# Editing a minibinder against CheW

The target is the chemotaxis protein CheW from Natrialbaceae.

Target sequence: MASAGNDDGSTTDDRVTVLTFDLDGDRYCVRTESVASVLGVTDEDAIATADDPWNAGVVSVSGNRIRVVDLPRAFNSTARTASRIDAPKLLVFSLTDGDGDYYGWLVDDVDVTRTVRTSSVEPTRTSTHTRHVKGRFDLDGETVVWLDERAIHG

Starting binder, 69 residues: SLTRLEFKLLYYDTYFEVGYAFRSGESEKKLEEYRAYVRREYKGDPEALRYILEHIEEIVREYEEWRRR

The predicted pose of the binder on its target:
Amino acid sequence: MASAGNDDGSTTDDRVTVLTFDLDGDRYCVRTESVASVLGVTDEDAIATADDPWNAGVVSVSGNRIRVVDLPRAFNSTARTASRIDAPKLLVFSLTDGDGDYYGWLVDDVDVTRTVRTSSVEPTRTSTHTRHVKGRFDLDGETVVWLDERAIHG
Amino acid sequence: SLTRLEFKLLYYDTYFEVGYAFRSGESEKKLEEYRAYVRREYKGDPEALRYILEHIEEIVREYEEWRRR
């Protein structure tokens, strides 16, 4: 039978460590624990044509296949991240899809790891309807949107 | 009214939901369910409702174009 979670009942001390990144003029974060690696994209022609509109291609790194997800395509940008940014980063998650490929998000840059209090998370104006957004923080005077990478990957 | 960032987040959400529908193998059924959900959920926000429904069709066309390759 399913076991109870590891609740200790202390919500005022709850913290989350997040990794921040920039994408198309806005700042986002995901839980650092979900991230396996951050890679520089060195050969954009190696991003093969995907047969799935969810991704911009697949790359192989050290024998691992990484499904590349280009979020700016989804925002209806006129340009892909690789076209706008000379040296984008690939934010690789630990989770794999049903074929054993890792997910990697193509982003403008990856910034820092920060630990924040979960009590400082505020709802976005649409977050009650948006399952892919956990909320937002104010970090050094900037809004940072906290994305739910597990919800996004399905 | 919604801000630029809020529209951007709605678009991301819509894009992911259409993607789930196509990956399910029952895209027509799942898209119908998603449209019904959106109409119910955003009933009081016609600006967001119109935005989502309009972009579902755009994103579906994108998926269909990919499948022809």
């Amino acid at each position: 039978m399913a076991s109870a979670g590891n609740d200790d009942g202390s919500t005022t001390d709850d913290r989350v460590t997040v990794l921040t990144f920039d994408l198309d003029g806005d700042r986002y974060c995901v839980r650092t624990e979900s991230v396996a690696s951050v890679l520089g994209v060195t050969d954009e022609d190696a991003i093969a044509t995907a047969d799935d509109p969810w991704n911009a291609g697949v790359v192989s790194v050290s024998g691992n296949r990484i499904r590349v997800v280009d979020l700016p395509r989804a925002f209806n940008s006129t340009a892909r991240t690789a076209s706008r940014i000379d040296a984008p980063k690939l934010l690789v998650f630990s989770l794999t899809d049903g074929d054993g490929d890792y997910y990697g998000w193509l982003v403008d840059d990856v910034d820092v790891t920060r630990t924040v209090r979960t009590s400082s998370v505020e709802p976005t104006r649409t977050s009650t309807h948006t399952r892919h957004v956990k909320g937002r923080f104010d970090l050094d005077g900037e809004t940072v949107v906290w994305l739910d990478e597990r919800a996004i990957h399905g | 009214s919604l801000t630029r960032l809020e529209f951007k987040l709605l678009y991301y959400d819509t894009y992911f939901e259409v993607g789930y529908a196509f990956r399910s193998g029952e895209s027509e059924k799942k898209l119908e369910e998603y449209r019904a959900y959106v109409r119910r959920e955003y009933k009081g926000d016609p600006e967001a409702l119109r935005y989502i429904l309009e972009h579902i069709e755009e994103i579906v066309r994108e998926y269909e174009e990919w499948r022809r390759r």

Every structure and outcome here is a computed prediction, with nothing measured in a lab.

## Round 1: K8R, W66L, R69T

Problem: On the binder's first helix, K8 forms a salt bridge with target D26 and contacts D24 and F75. On its third, W66 lies against target D51, D52, P53 and R73, while binder R69 grazes target A50. Do these edits preserve, improve or reduce predicted binding?

Solution: They reduce it sharply. The variant cannot be placed reliably, so no contacts explain the loss.

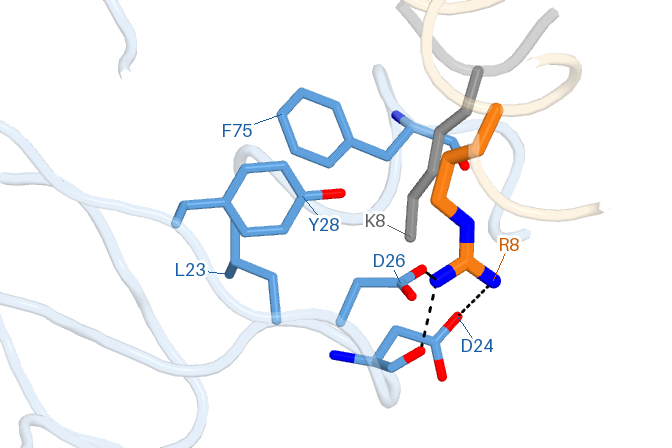
K8R near target D24, D26 and F75, with the old side chain gray, the new one orange and target residues blue. Here and below, any dashes link polar atoms that lie close in one sampled model; the text follows the consensus of the predictions, so the two can differ.

## Round 2: K8I, E41L

Problem: Binder K8 pairs with target D26, and E41, on the second helix, rests against target H129. With both made hydrophobic, is binding predicted to be more or less avid?

Solution: Far less avid, it seems. The pose is again uncertain, and neither edit can be singled out.

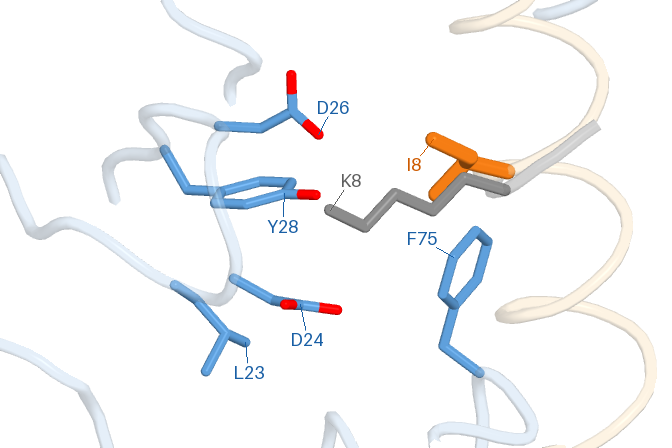
K8I, laid onto the earlier pose, near target D24, D26 and F75.

## Round 3: Y12W, E62K

Problem: First-helix Y12 lies against target A74 and F75, and third-helix E62 brushes target P53. Imagine a binder differing only by these edits. How would its predicted affinity compare?

Solution: It is higher, and this becomes the current lead. W12 reaches target Y28 and L71, hydrogen bonding to the L71 backbone, while K62 only skims target A74. The larger ring may fill a hydrophobic patch better, though its effect is not isolated.

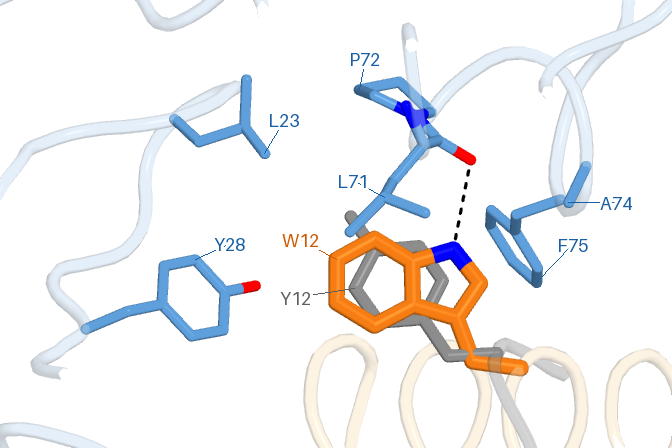
Y12W among target Y28, L71, A74 and F75.

## Round 4: E17T, Y20F

Problem: First-helix E17 forms a salt bridge with target R131. Binder Y20 hydrogen bonds to target H132 and the backbone of A151 and I152. Would you regret ordering these edits, going by the prediction?

Solution: Probably, as modelled binding gets much worse. T17 hardly reaches target H132, and F20 keeps only target G154. Losing the carboxylate and hydroxyl together plausibly costs this end of the helix its polar anchors.

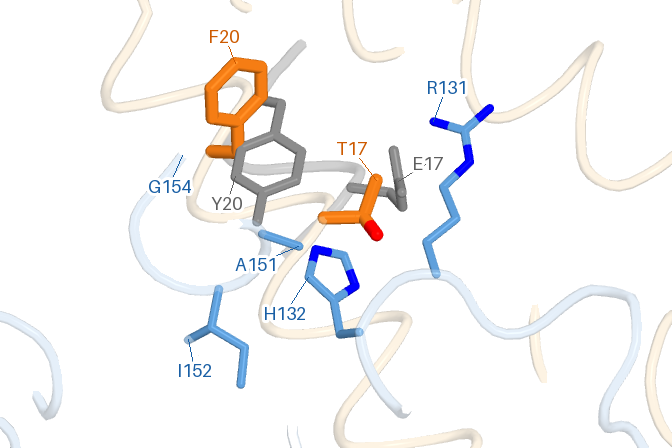
Y20F and E17T near target R131, H132, A151 and G154.

## Round 5: Y15I, R23K

Problem: First-helix Y15 contacts target P53, W54 and A74, with a hydrogen bond to W54. Binder R23 has no stable partner. Is predicted binding preserved, improved or reduced?

Solution: It is greatly reduced. I15 touches target F75 instead, and K23 stays unengaged. Isoleucine probably lacks the reach to replace the ring and its hydroxyl.

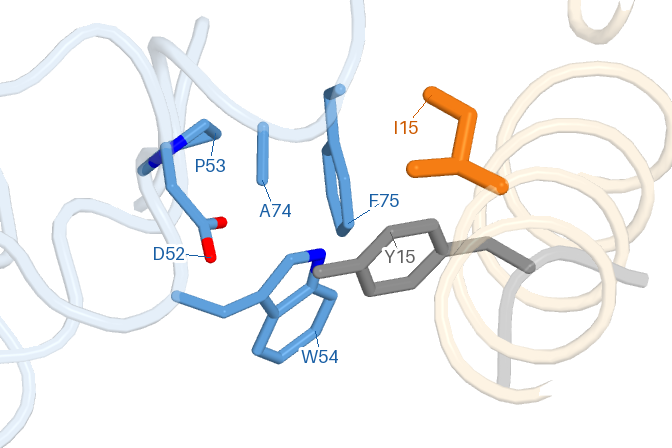
Y15I near target P53, W54, A74 and F75.

## Round 6: Y11F, R23Y

Problem: First-helix Y11 rests on target A74 and F75, while binder R23 is free. Should the variant bind more or less avidly?

Solution: Less avidly, by the prediction. F11 keeps the same partners and Y23 finds none, so the contacts leave the decline unexplained.

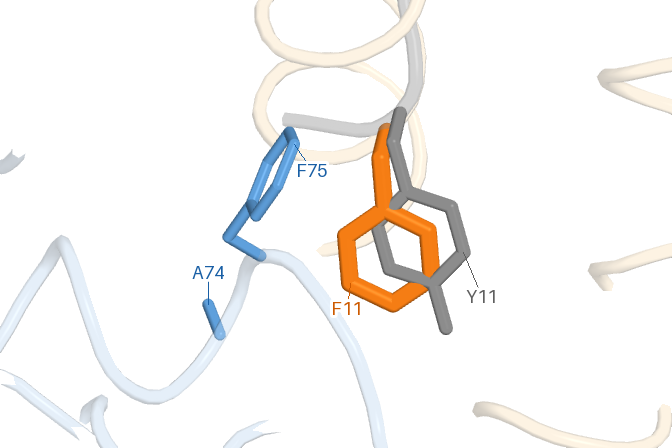
Y11F beside target A74 and F75.

## Round 7: E6F, E17Q, E47K

Problem: First-helix E6 leans on target R125. Binder E17 and third-helix E47 form salt bridges with target R131 and R125, respectively. How would the variant's computed affinity compare with the current lead's?

Solution: It is much lower. F6 still meets target R125, but Q17 and K47 lose their partners. Removing acids from beside target arginines is a likely cause.

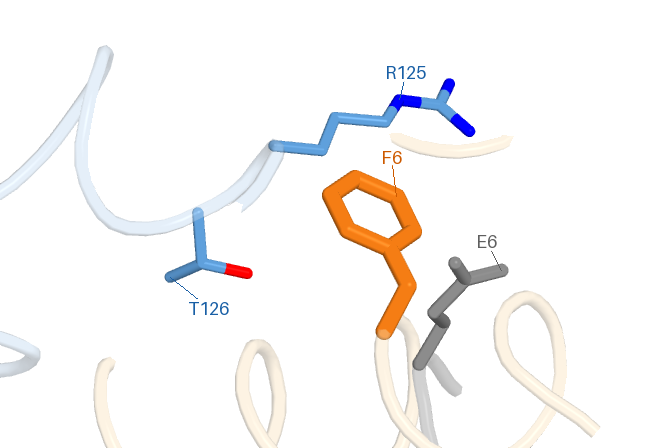
E6F near target R125 and T126.

## Round 8: L9I, W12I

Problem: On the first helix, L9 contacts target V145, and W12 contacts target Y28 and L71. Does the prediction suggest you would regret two isoleucines here?

Solution: No, modelled binding improves, and both edits enter the current lead. I9 adds target V133, and I12 sits against target Y28 and F75. Binder D13 gains hydrogen bonds to the backbone of target R131 and H132, suggesting that compact side chains let the helix seat more snugly.

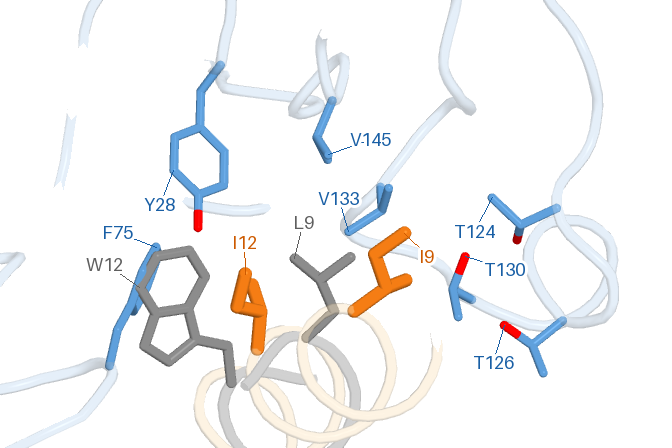
W12I and L9I near target Y28, F75, V133 and V145.

## Round 9: I9Y, Y37N

Problem: Binder I9 sits on target V133 and V145. Second-helix Y37 hydrogen bonds to the target H129 backbone and lies along R131. Is predicted binding preserved, improved or reduced?

Solution: It falls steeply. Y9 adds target T124 and S127, but N37 detaches, and binder L5 and I12 lose target V145 and Y28, respectively. The bulky ring may displace its neighbors, or the lost Y37 bond may matter more.

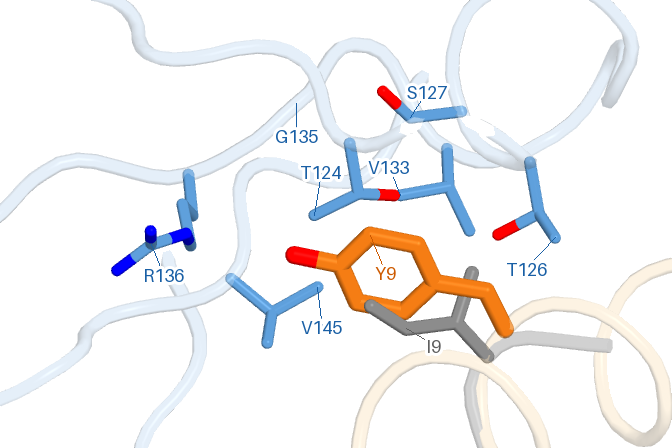
I9Y among target T124, S127, V133 and V145.

## Round 10: I9L, Y20K, K62E

Problem: Binder I9 contacts target V133 and V145, Y20 now lacks a consistent partner, and K62 grazes target T78. Is the variant expected to bind more or less avidly?

Solution: Less avidly, it seems. L9 keeps both valines, K20 hydrogen bonds to target H132 and the A151 backbone, and E62 pairs with target R73. Binder L5 loses target T143, but the contacts offer no clear explanation.

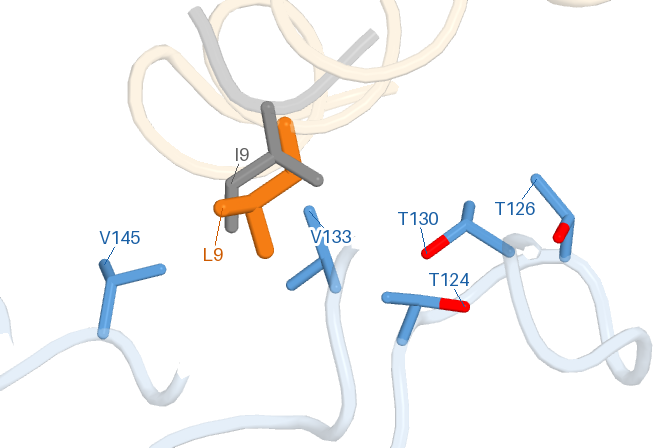
I9L near target V133 and V145.

## Round 11: L5I, E6D, Y20R

Problem: First-helix L5 lies on target T143 and V145. Binder E6 only skims target R125, T126 and R136, and Y20 is unengaged. Imagine making all three edits. How would predicted affinity compare?

Solution: It is higher, and this is now the current lead. I5 keeps target T143, and D6 forms a salt bridge with target R136. R20 hydrogen bonds to the target A151 backbone and lies against R131 despite their like charges. The shorter acid may suit R136 better, but the credit cannot be divided.

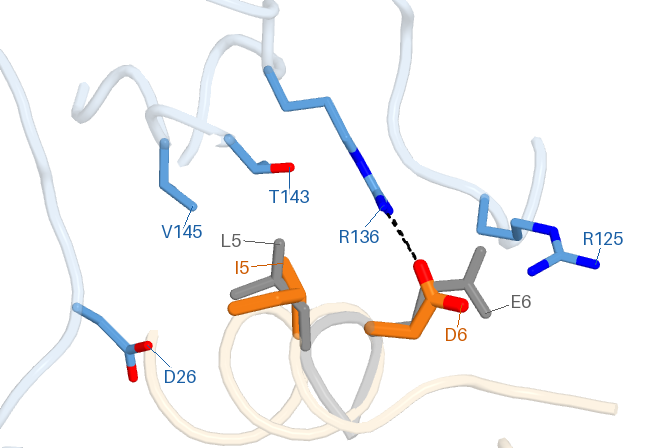
L5I and E6D near target R136, T143 and V145.

## Round 12: K8L, F16L

Problem: Binder K8 now only brushes target D26, Y28 and F75. First-helix F16 nestles among target W54, F75, H132 and I152. Would the prediction make you regret these leucines?

Solution: Not really. Modelled binding is about unchanged, and the current lead stays. L8 rests against target D26, and L16 keeps all of F16's partners, suggesting that this pocket needs hydrophobic bulk more than a ring.

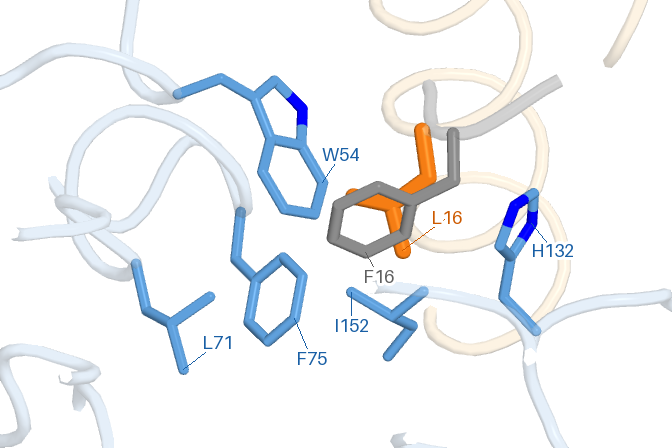
F16L among target W54, F75, H132 and I152.

## Round 13: D6S, D13F

Problem: Binder D6 pairs with target R136. First-helix D13 hydrogen bonds to target H132 and the backbone of R131 and H132. Is predicted binding preserved, improved or reduced?

Solution: It is heavily reduced, and the pose shifts. S6 makes no lasting contact, F13 lies against target H132 and I152, and binder I9 leaves both target valines. The two acids probably help hold the helix in register.

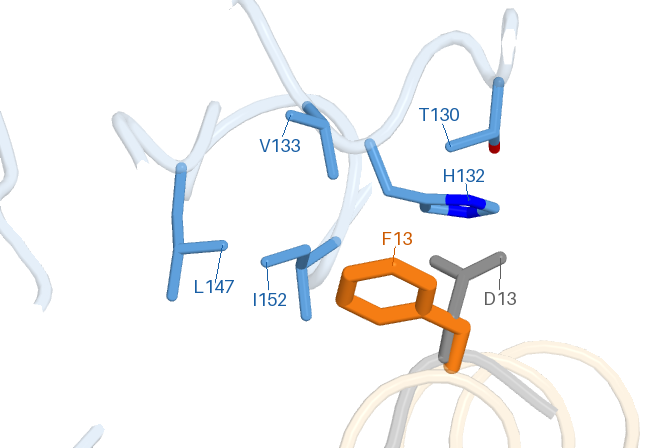
D13F near target T130, H132 and I152, with the old binder laid onto the new pose.

## Round 14: I5N, Y42L

Problem: Binder I5 rests on target T143, and second-helix Y42 on target T126. Is modelled binding more or less avid after these edits?

Solution: Much less avid. N5 scarcely reaches target T143, while L42 keeps target T126 and adds H129. Lost hydrophobic contact at binder position 5 is a plausible cause, though untested alone.

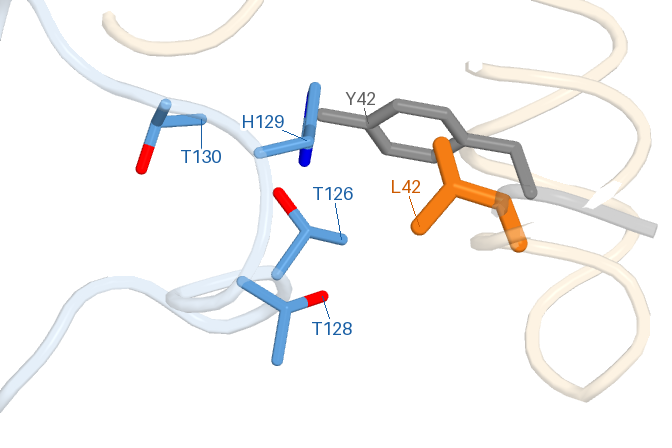
Y42L near target T126 and H129.

## Round 15: I5L, Y11Q, R23K

Problem: Binder I5 contacts target T143, Y11 contacts target F75, and R23 grazes target W54, I152 and G154. How would this variant's predicted affinity compare?

Solution: It is lower. L5 adds target V145, Q11 hydrogen bonds to the target F75 backbone, and K23 stays peripheral. That bond may not repay the lost ring, but the cause is uncertain.

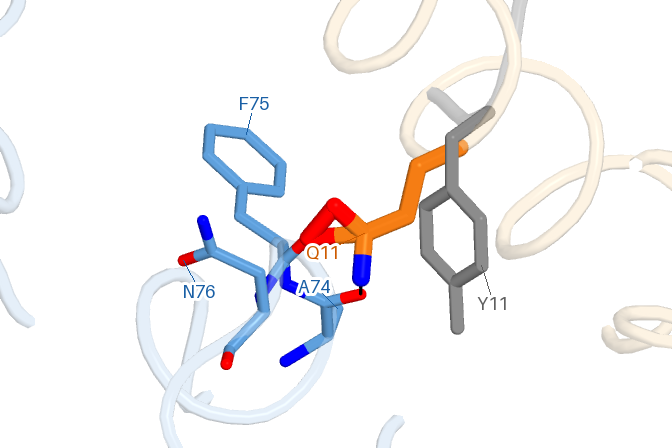
Y11Q near target A74, F75 and N76.

## Round 16: Y42R, K62R

Problem: Binder Y42 lies on target T126, and K62 brushes target N76. Would two arginines be a regrettable order, as predicted?

Solution: Not really, since computed binding is roughly level, and the current lead stands. R42 only skims target T126, H129 and T130, while R62 hydrogen bonds to the backbone of target R73 and A74. Both positions may be tolerant, or a loss and a gain may cancel.

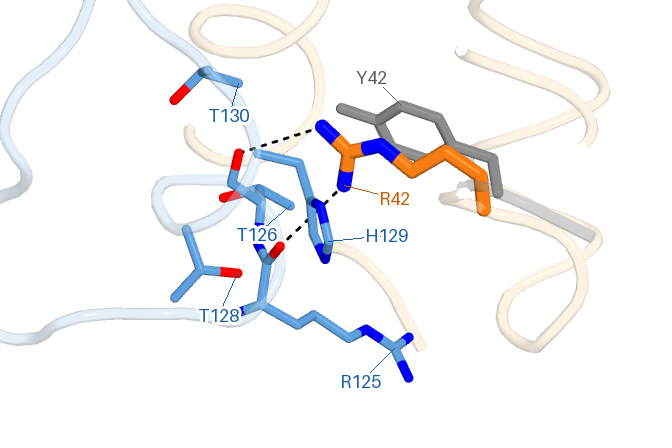
Y42R near target T126, H129 and T130.

## Round 17: R4T, Y15H, E58D

Problem: First-helix R4 forms a salt bridge with target D26, binder Y15 rests on target A74, and third-helix E58 is free. Is predicted binding preserved, improved or reduced?

Solution: It is reduced. T4 loses its partner, and D58 has none. H15 contacts target A74 and F75, hydrogen bonding to the A74 backbone. The missing R4 charge may contribute, although binder K8 takes over the bridge to target D26.

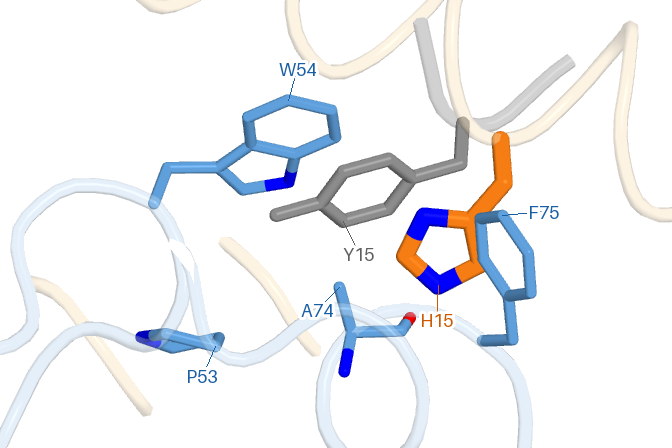
Y15H near target A74 and F75.

## Round 18: E41L, Y42D

Problem: Binder E41 now has no regular partner, while Y42 contacts target T126. Should the variant bind more or less avidly?

Solution: Far less avidly, in the prediction. L41 stays unengaged, and D42 hydrogen bonds to target N76, in a different loop. Binder I12 loses target L147 and W66 loses target P53, hinting at a wider disturbance.

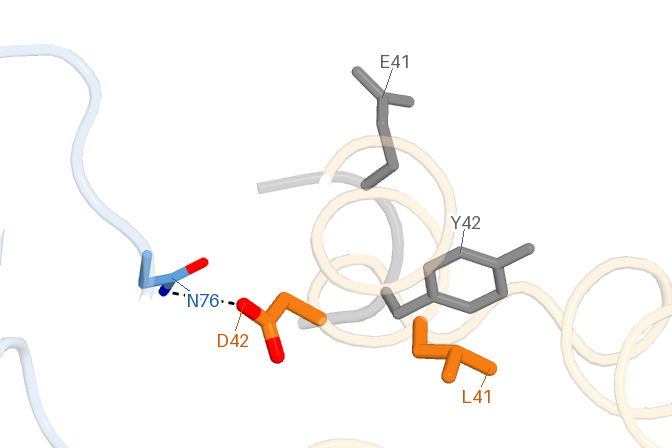
Y42D and E41L with target N76, the old binder laid onto the new pose.

## Round 19: F16T, R20L, A48Y

Problem: Binder F16 fills the pocket of target W54, F75, H132 and I152. Binder R20 contacts target R131 and the A151 backbone, and third-helix A48 grazes target T126. How would the variant's expected affinity compare?

Solution: It is far lower. T16 loses target F75 and L20 makes only glancing contacts, although Y48 hydrogen bonds to target R125. Threonine probably underfills the pocket, and leucine cannot replace the arginine's hydrogen bond.

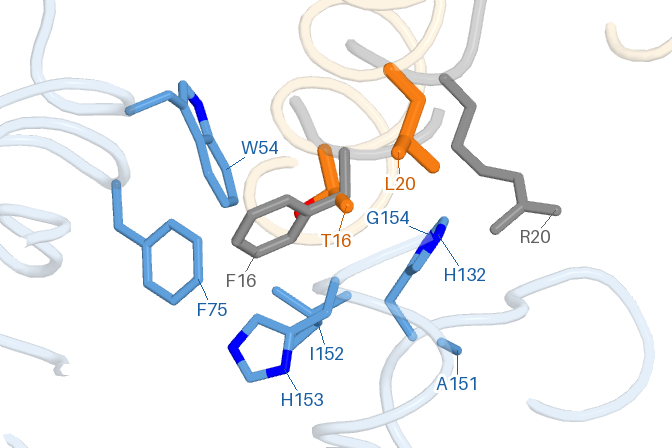
F16T and R20L near target W54, F75, H132, A151 and I152.

## The final design

The best design comes from round 11 and carries L5I, E6D, L9I, Y12I, Y20R and E62K. It is predicted to bind far better than the start, with a confidently modelled interface.

Final sequence: SLTRIDFKILYIDTYFEVGRAFRSGESEKKLEEYRAYVRREYKGDPEALRYILEHIEEIVRKYEEWRRR

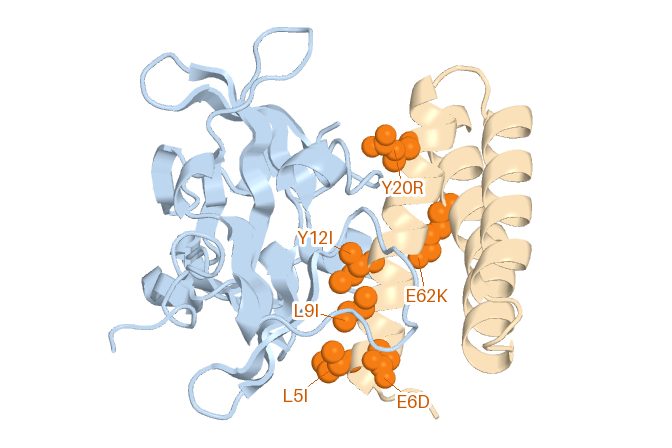
The final complex, with the target pale blue, the binder pale orange and side chains that differ from the start as orange spheres.

## What this target wants

The binder's first helix carries the interface. The predictions favor compact hydrophobic side chains along it: I5 on target T143, I9 on target V133 and V145, and I12 on target Y28, F75 and L147. Binder position 16 suits phenylalanine or leucine, and tyrosines at 11 and 15 cover target F75 and A74.

Around this core, they favor matched polar groups: binder R4 for target D26, D6 for target R136, D13 for the target R131 and H132 backbone, E17 for target R131, and R20 for the target A151 backbone. Binder Y37 and W66 add support from the other helices.

Since every round combines edits, the cautions are inferences. The predictions disfavor removing the acids at binder positions 6, 13 and 17, placing a large ring at 9, or putting small polar residues at 5 and 16. Extra contacts alone do not ensure better predicted binding.